# Designing a nanobody against an EfeO-type cupredoxin-like protein

The target is an EfeO-type cupredoxin-like domain-containing protein from Alteromonadales.

Target sequence: MSRNRLALALCLACAPAIALETRSIVLKNHLFSPQSIVVPARQKIRLVIENQDPAAEEFDSFDLNREKVLFPGRKSVIYIGPLEPGEYSFFGEFSPNTARGVVIAREELHAP

Starting nanobody, numbered sequentially along the chain: QVQLVESGGGLVQAGDSLRLSCAASGRPSSKSLDGWFRQALGKEREFVAVINLSGDRTYYTDSVKGRFTISRDNAKNTVYLQMNSLKPEDTAVYYCARRDKPTGLHPGSPGAYDYWGQGTQVTVSS

The two are predicted to dock like this:
Amino acid sequence: MSRNRLALALCLACAPAIALETRSIVLKNHLFSPQSIVVPARQKIRLVIENQDPAAEEFDSFDLNREKVLFPGRKSVIYIGPLEPGEYSFFGEFSPNTARGVVIAREELHAP
Amino acid sequence: QVQLVESGGGLVQAGDSLRLSCAASGRPSSKSLDGWFRQALGKEREFVAVINLSGDRTYYTDSVKGRFTISRDNAKNTVYLQMNSLKPEDTAVYYCARRDKPTGLHPGSPGAYDYWGQGTQVTVSS
């Protein structure tokens, strides 16, 4: 009992963490869901994208200056920002007419 | 204010090559995209290719992949479209376009671009 509580206390002293805003996106049937993703402006954002289709895809965005292969059945992490307020398109390179989305960077109403 | 001027169009035979140039009067920003579009008679303007400022990221419509190459020379503020293995279906007026900041629109959308050239005719005979 006491040894487990001591180990827990030591883990609490391990590291200060800077929490990144995280957004999850699913690719299925050649569609990103959600298609519109709201993020706070002027901070780094972690996107987690899971490809649930049987074929590879590629996340591509000139607005975000990012591209990453999305392997079937796997999650991929893409970091974006800090973004100025505005809209930033992205698409699937192999399904560009269907796999589309937008990141919307907005000012927060309160201090972050 | 950016002005874009295309050149290098003409009449060629199938299998030939042409190189189009787009000279710009204004300097691009770090977030600029430059693209090529084309419009065949009776059809809507369609996306051909796009390039970022550094030139390390490009994207092409499927029908031109492997045949067309977009490139740029930033010292000359000029964007090029090298068109190889030309086909009659490549016949169109070719327009260059530029946007200077993100738009939230797909780069293949004409609405994503603020500045347009006057166009140069490319005609490919069989």
């Amino acid at each position: 009992m006491s040894r487990n509580r001591l180990a827990l206390a030591l883990c609490l002293a391990c590291a200060p963490a800077i929490a990144l805003e995280t957004r999850s996106i699913v690719l299925k049937n050649h569609l990103f869901s959600p298609q519109s993703i709201v993020v706070p402006a002027r901070q780094k954002i972690r996107l987690v994208i899971e490809n649930q289709d049987p074929a590879a895809e590629e996340f591509d965005s000139f607005d975000l200056n990012r591209e990453k292969v999305l392997f079937p059945g796997r999650k991929s992490v893409i970091y974006i920002g800090p973004l100025e307020p505005g809209e930033y398109s992205f698409f699937g390179e192999f399904s560009p007419n269907t796999a589309r989305g937008v990141v919307i960077a907005r000012e927060e109403l309160h201090a972050p | 204010q950016v002005q874009l001027v295309e050149s290098g169009g003409g009449l060629v035979q199938a299998g030939d090559s042409l190189r189009l140039s787009c000279a710009a009067s204004g300097r691009p920003s770090s977030k600029s995209l430059d693209g090529w579009f084309r419009q065949a008679l009776g059809k809507e303007r369609e996306f051909v290719a796009v390039i970022n400022l550094s030139g390390d990221r490009t994207y092409y419509t499927d029908s031109v992949k492997g045949r067309f190459t977009i490139s740029r020379d930033n010292a000359k503020n000029t964007v090029y479209l090298q068109m190889n293995s030309l086909k009659p279906e490549d016949t169109a007026v070719y327009y260059c376009a530029r946007r200077d900041k993100p738009t939230g629109l797909h780069p293949g959308s004409p609405g994503a671009y603020d500045y347009w050239g006057q166009g140069t005719q490319v005609t490919v005979s069989s």

All structures and binding outcomes here are computed rather than measured.

## 1. G104A

Binder Gly104, in CDR3, hydrogen-bonds through its backbone to target Asp63 and the Glu87 backbone. The G104A substitution is predicted to enhance affinity, and this variant becomes the incumbent.

Ala104 rests against target Glu87 and Val102. Binder Thr103 takes over the hydrogen bonds and also pairs with the backbone of target Ser89. Alanine's methyl group and lower flexibility probably settle the loop along this strand.

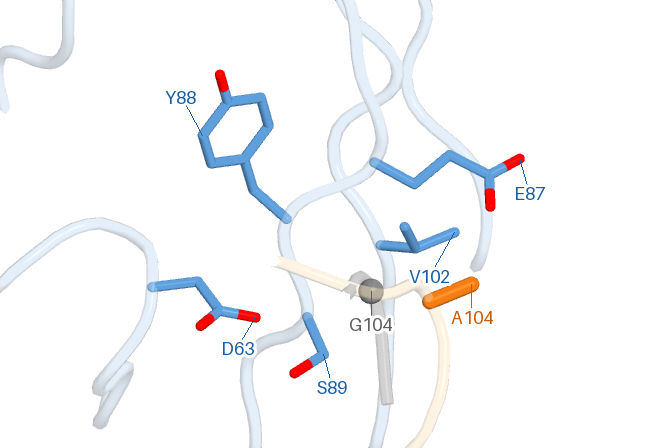
G104A with target Asp63, Glu87, Ser89 and Val102; the old side chain is gray, the new orange and target residues blue. Only one of the repeated predictions is pictured each time, with dashes for its possible hydrogen bonds; the text counts only contacts that most of the models share.

## 2. T58N

Binder Thr58, in CDR2, only grazes target Phe62. Predicted affinity after T58N is essentially unchanged, so threonine stays. Asparagine is equally peripheral, which may explain why exchanging these polar side chains matters little.

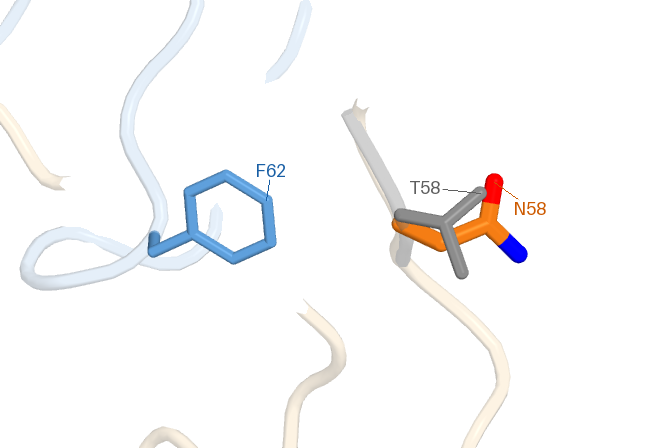
T58N beside target Phe62.

## 3. Y59F

Binder Tyr59, in CDR2, lies against target Phe62 and Phe91. The Y59F change increases the binder's computed affinity and is carried forward.

Phe59 keeps both contacts and adds target Glu93 and Pro96. Removing the hydroxyl may let the ring fit this largely nonpolar patch more closely.

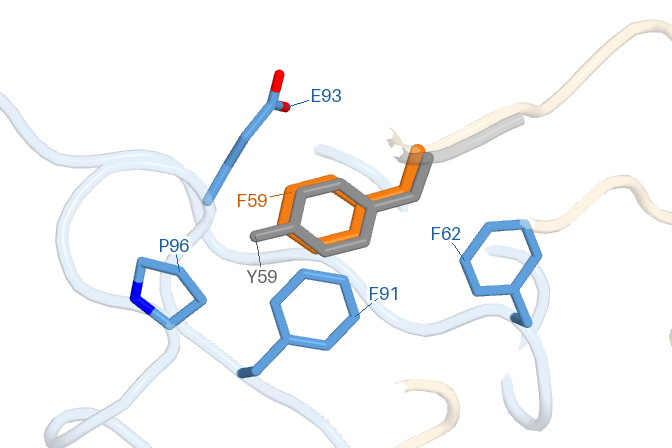
Y59F with target Phe62, Phe91, Glu93 and Pro96.

## 4. T103S

Binder Thr103 bonds through its backbone to target Asp63, Glu87 and Ser89. With T103S, modelled target engagement is comparable to that of the incumbent, which stands.

Serine preserves these bonds, suggesting that threonine's methyl is dispensable. Binder Arg57 loses its salt bridge to target Asp60 and its hydrogen bond to the Arg66 backbone, without evident cost.

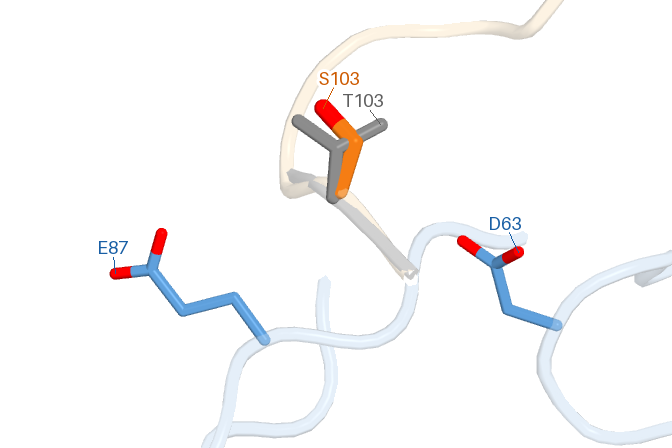
T103S with target Asp63 and Glu87.

## 5. P102V

Binder Pro102, in CDR3, sits against target Asp63 and Tyr88. With P102V built in, the nanobody is predicted to be a far looser partner, so proline stays.

Valine touches the same residues, but binder Thr103 loses its backbone bonds to target Asp63 and Ser89. Proline's ring restricts backbone rotation and probably positions its neighbor for bonding.

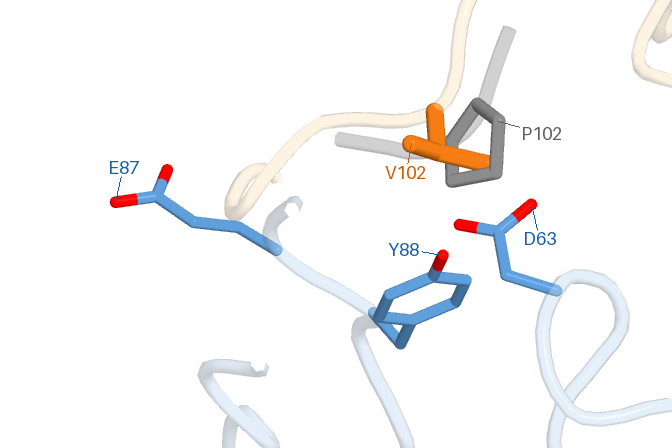
P102V with target Asp63, Glu87 and Tyr88.

## 6. L33M

Binder Leu33, in CDR1, contacts target Phe62. The L33M substitution reduces predicted affinity and is dropped.

Methionine still meets Phe62, while binder Arg57 loses its bond to the target Arg66 backbone. That loss was tolerated in variant 4, so the contacts alone do not explain the decline.

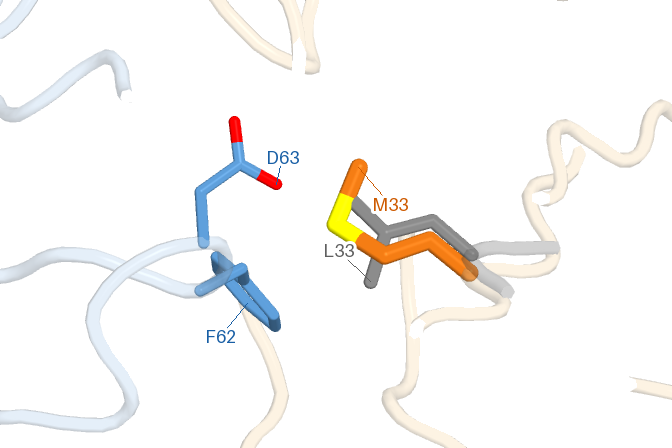
L33M with target Phe62 and Asp63.

## 7. H106Y

Binder His106, in CDR3, leans on target Phe91 and Arg100. Computed affinity after H106Y is improved, and the mutation joins G104A and Y59F in the incumbent.

Tyrosine retains both partners and reaches target Pro96. Its larger ring likely covers more of this nonpolar surface.

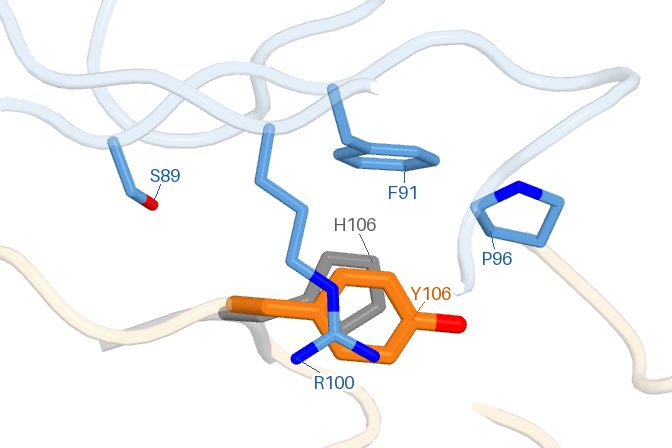
H106Y with target Phe91, Pro96 and Arg100.

## 8. Y106E

Binder Tyr106 now spans target Phe91, Pro96 and Arg100. The Y106E change sharply decreases the binder's predicted affinity and is rejected.

Glutamate forms a salt bridge with Arg100 but gives up Phe91 and Pro96. The charge pair apparently cannot repay the lost packing.

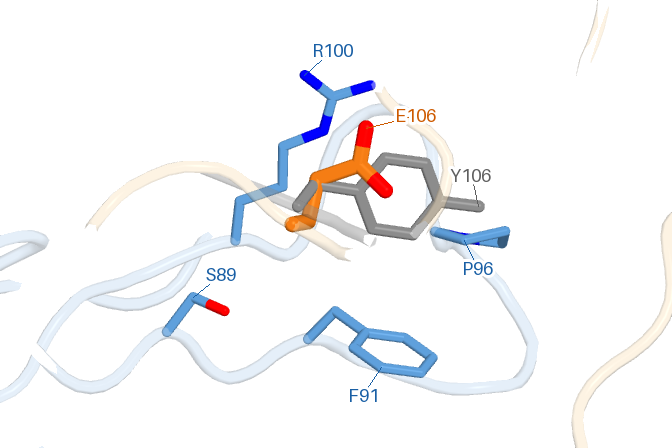
Y106E with target Phe91, Pro96 and Arg100.

## 9. P102G

The mutation P102G removes the binder ring that meets target Asp63 and Tyr88. Modelled engagement is reduced relative to the incumbent, which keeps proline.

Glycine only brushes target Asp63 and Glu87. Binder Ala104 gains a backbone bond to Glu87, but binder Thr103 again loses its bond to Asp63, supporting the idea that proline organizes the loop.

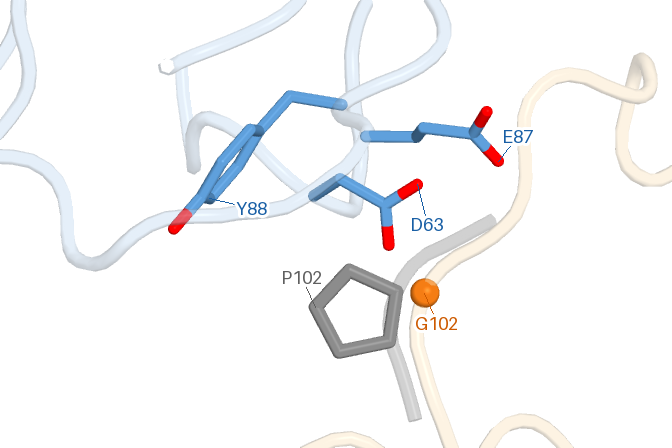
P102G with target Asp63, Glu87 and Tyr88.

## 10. T58M

Binder Thr58 lies at the fringe of target Phe62. With T58M, the nanobody is expected to bind about as tightly, and threonine remains. The longer, nonpolar methionine also makes only glancing contact, so its extra reach seems to go unused.

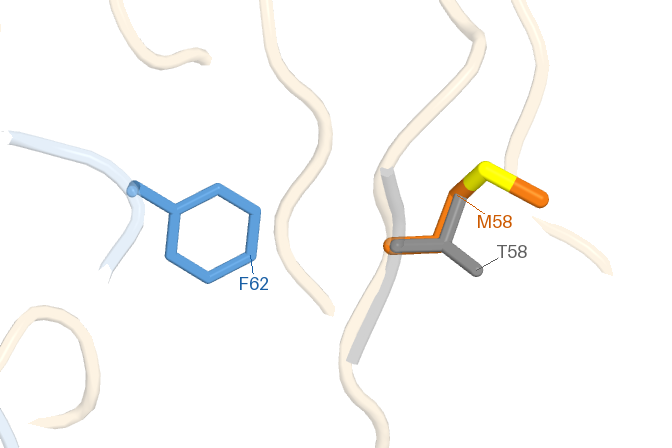
T58M beside target Phe62.

## 11. Y106L

Binder Tyr106 lays an aromatic ring across target Phe91, Pro96 and Arg100. The Y106L substitution reduces computed affinity, so tyrosine stays.

Leucine holds Phe91 and Arg100 but misses Pro96. Hydrophobicity alone appears insufficient without the reach of a broad ring.

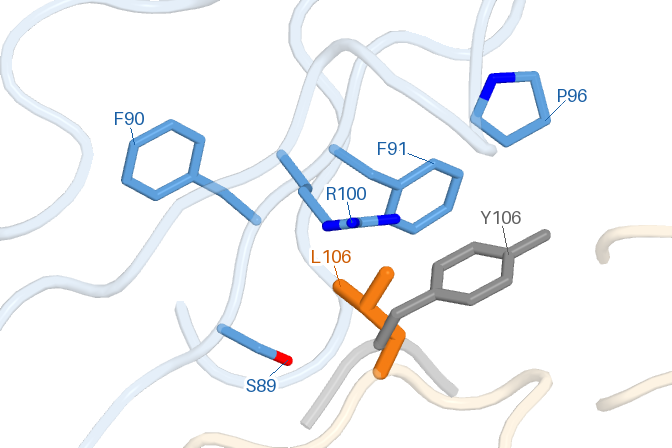
Y106L with target Phe91, Pro96 and Arg100.

## 12. Y106F

The mutation Y106F removes the hydroxyl from the binder side chain touching target Phe91, Pro96 and Arg100. Predicted affinity afterward is about the same, and the incumbent stands.

Phenylalanine keeps all these contacts, suggesting that the ring supplies the benefit and the hydroxyl adds little.

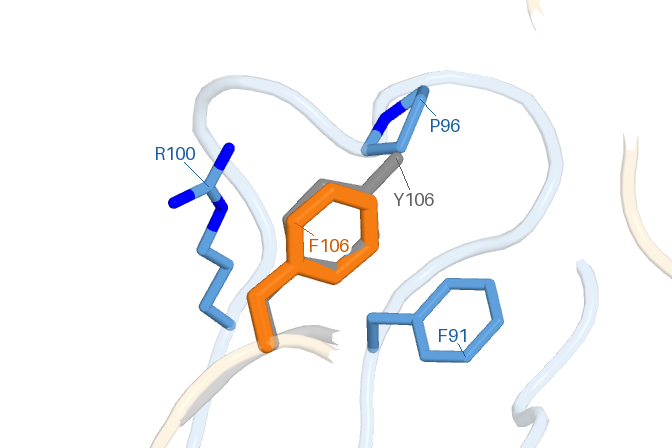
Y106F with target Phe91, Pro96 and Arg100.

## 13. F59S

Binder Phe59 covers target Phe62, Phe91, Glu93 and Pro96. The F59S change does not appreciably alter modelled affinity, and phenylalanine is retained.

Serine keeps Phe62 and hydrogen-bonds to Glu93, while binder Lys65 gains a salt bridge to the same target glutamate. These polar interactions may offset the lost packing against Phe91 and Pro96.

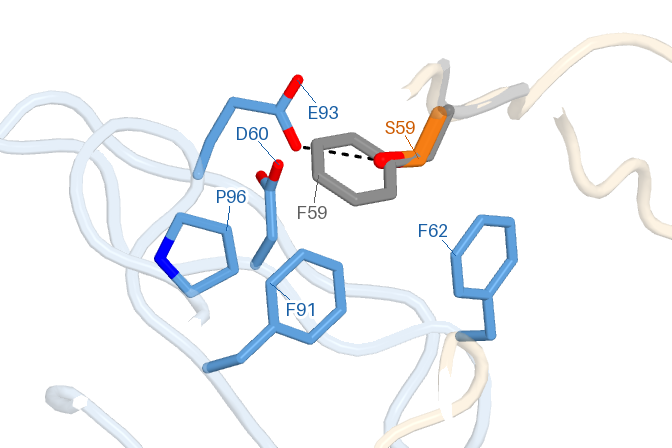
F59S with target Phe62, Phe91, Glu93 and Pro96.

## 14. T103S

Binder Thr103, whose backbone bonds to target Asp63, Glu87 and Ser89, again becomes serine, now with binder Tyr106 present. Predicted engagement is comparable to the incumbent's, so threonine stays.

The bonds persist, although binder Ala104 loses contact with target Val102. Position 103 again seems to work mainly through its backbone.

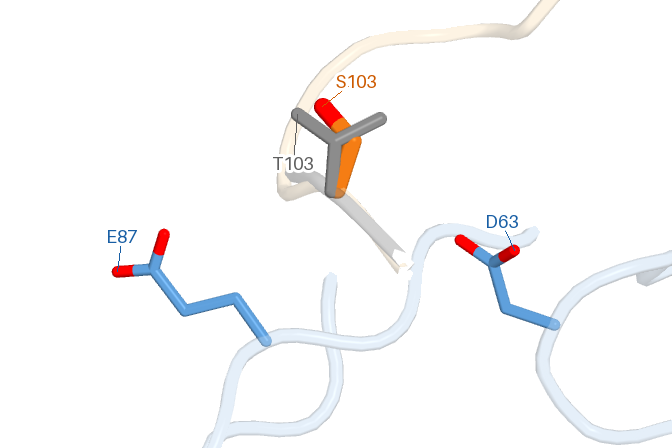
T103S with target Asp63 and Glu87.

## 15. T58I

Binder Thr58 scarcely reaches target Phe62. With T58I built in, the nanobody is predicted to be a similarly tight partner, and the mutation is set aside. Isoleucine adds no real contact, suggesting that polarity matters little at this edge of the interface.

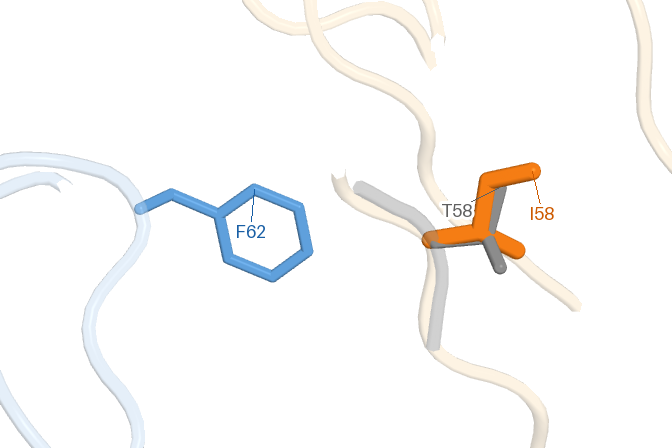
T58I beside target Phe62.

## 16. L33V

Binder Leu33 rests on target Phe62. The L33V substitution is roughly neutral for computed affinity, so leucine stays.

The shorter valine still reaches Phe62. Given the methionine result, compact branched side chains may fit here better than a long, flexible one.

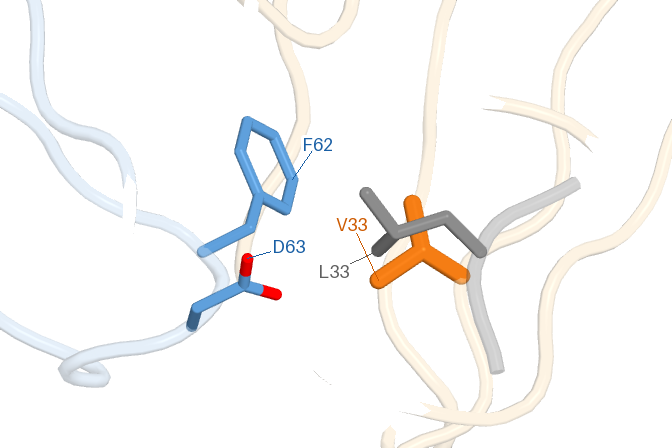
L33V with target Phe62 and Asp63.

## 17. Y106I

Binder Tyr106 contacts target Phe91, Pro96 and Arg100. Predicted affinity after Y106I is reduced, and tyrosine is kept.

Isoleucine retains only Arg100. Branched close to the backbone, it probably cannot extend across the surface that a flat ring covers.

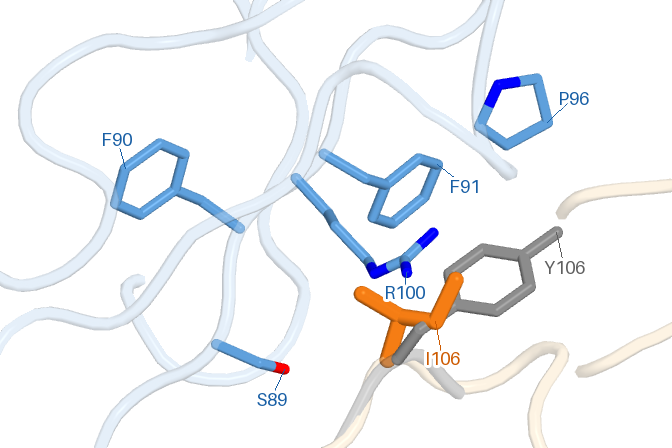
Y106I with target Phe91, Pro96 and Arg100.

## 18. F59K

Binder Phe59 sits among target Phe62, Phe91, Glu93 and Pro96. The F59K change greatly decreases modelled affinity and is discarded.

Lysine keeps Phe62 and forms salt bridges with target Asp60 and Glu93, but loses Phe91 and Pro96. Serine lost those contacts without penalty, so the likelier cost is fitting a long, charged side chain beside a nonpolar patch.

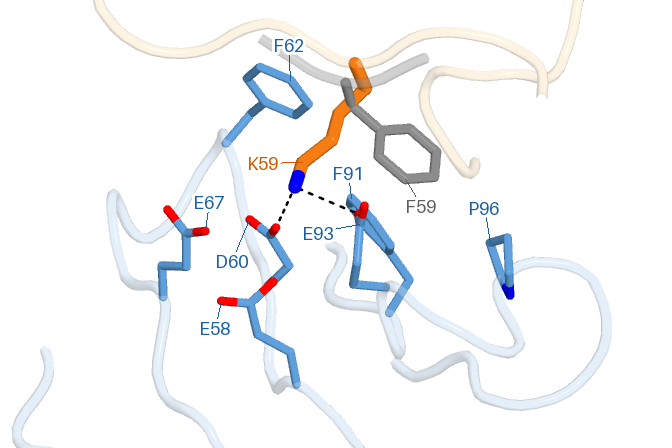
F59K with target Asp60, Phe62, Phe91, Glu93 and Pro96.

## What this target wants from a binder

The best design combines G104A, Y59F and H106Y and is predicted to bind far better than the starting nanobody.

Final sequence: QVQLVESGGGLVQAGDSLRLSCAASGRPSSKSLDGWFRQALGKEREFVAVINLSGDRTFYTDSVKGRFTISRDNAKNTVYLQMNSLKPEDTAVYYCARRDKPTALYPGSPGAYDYWGQGTQVTVSS

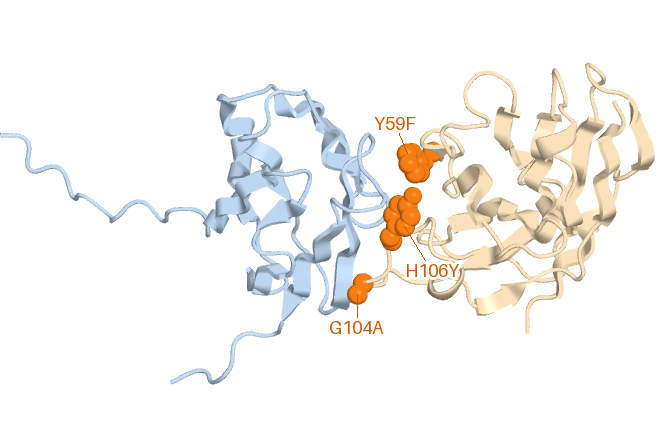
The final complex, with the target pale blue, the binder pale orange and the mutated side chains as orange spheres.

The predictions favor a CDR3 whose backbone, at binder Thr103 and Leu105, bonds to the target strand from Glu87 to Ser89. Proline at binder position 102 and alanine at 104 appear to support this arrangement, while 103 accepts threonine or serine.

They also favor covering target Phe62, Phe91 and Pro96. Binder position 106 does best with tyrosine or phenylalanine, 59 with phenylalanine or a hydrogen-bonding serine, and 33 with leucine or valine. Position 58 tolerates every replacement tried.

Several contact residues remain untested. Binder Val50 and Pro107 add packing around target Phe62, binder Arg57 forms salt bridges with target Asp60 and Glu67, and binder Arg99 pairs with target Asp63.

Within the binder, the predictions disfavor valine or glycine at 102, methionine at 33, and leucine or isoleucine at 106. They strongly disfavor glutamate at 106 and lysine at 59, even though both create salt bridges.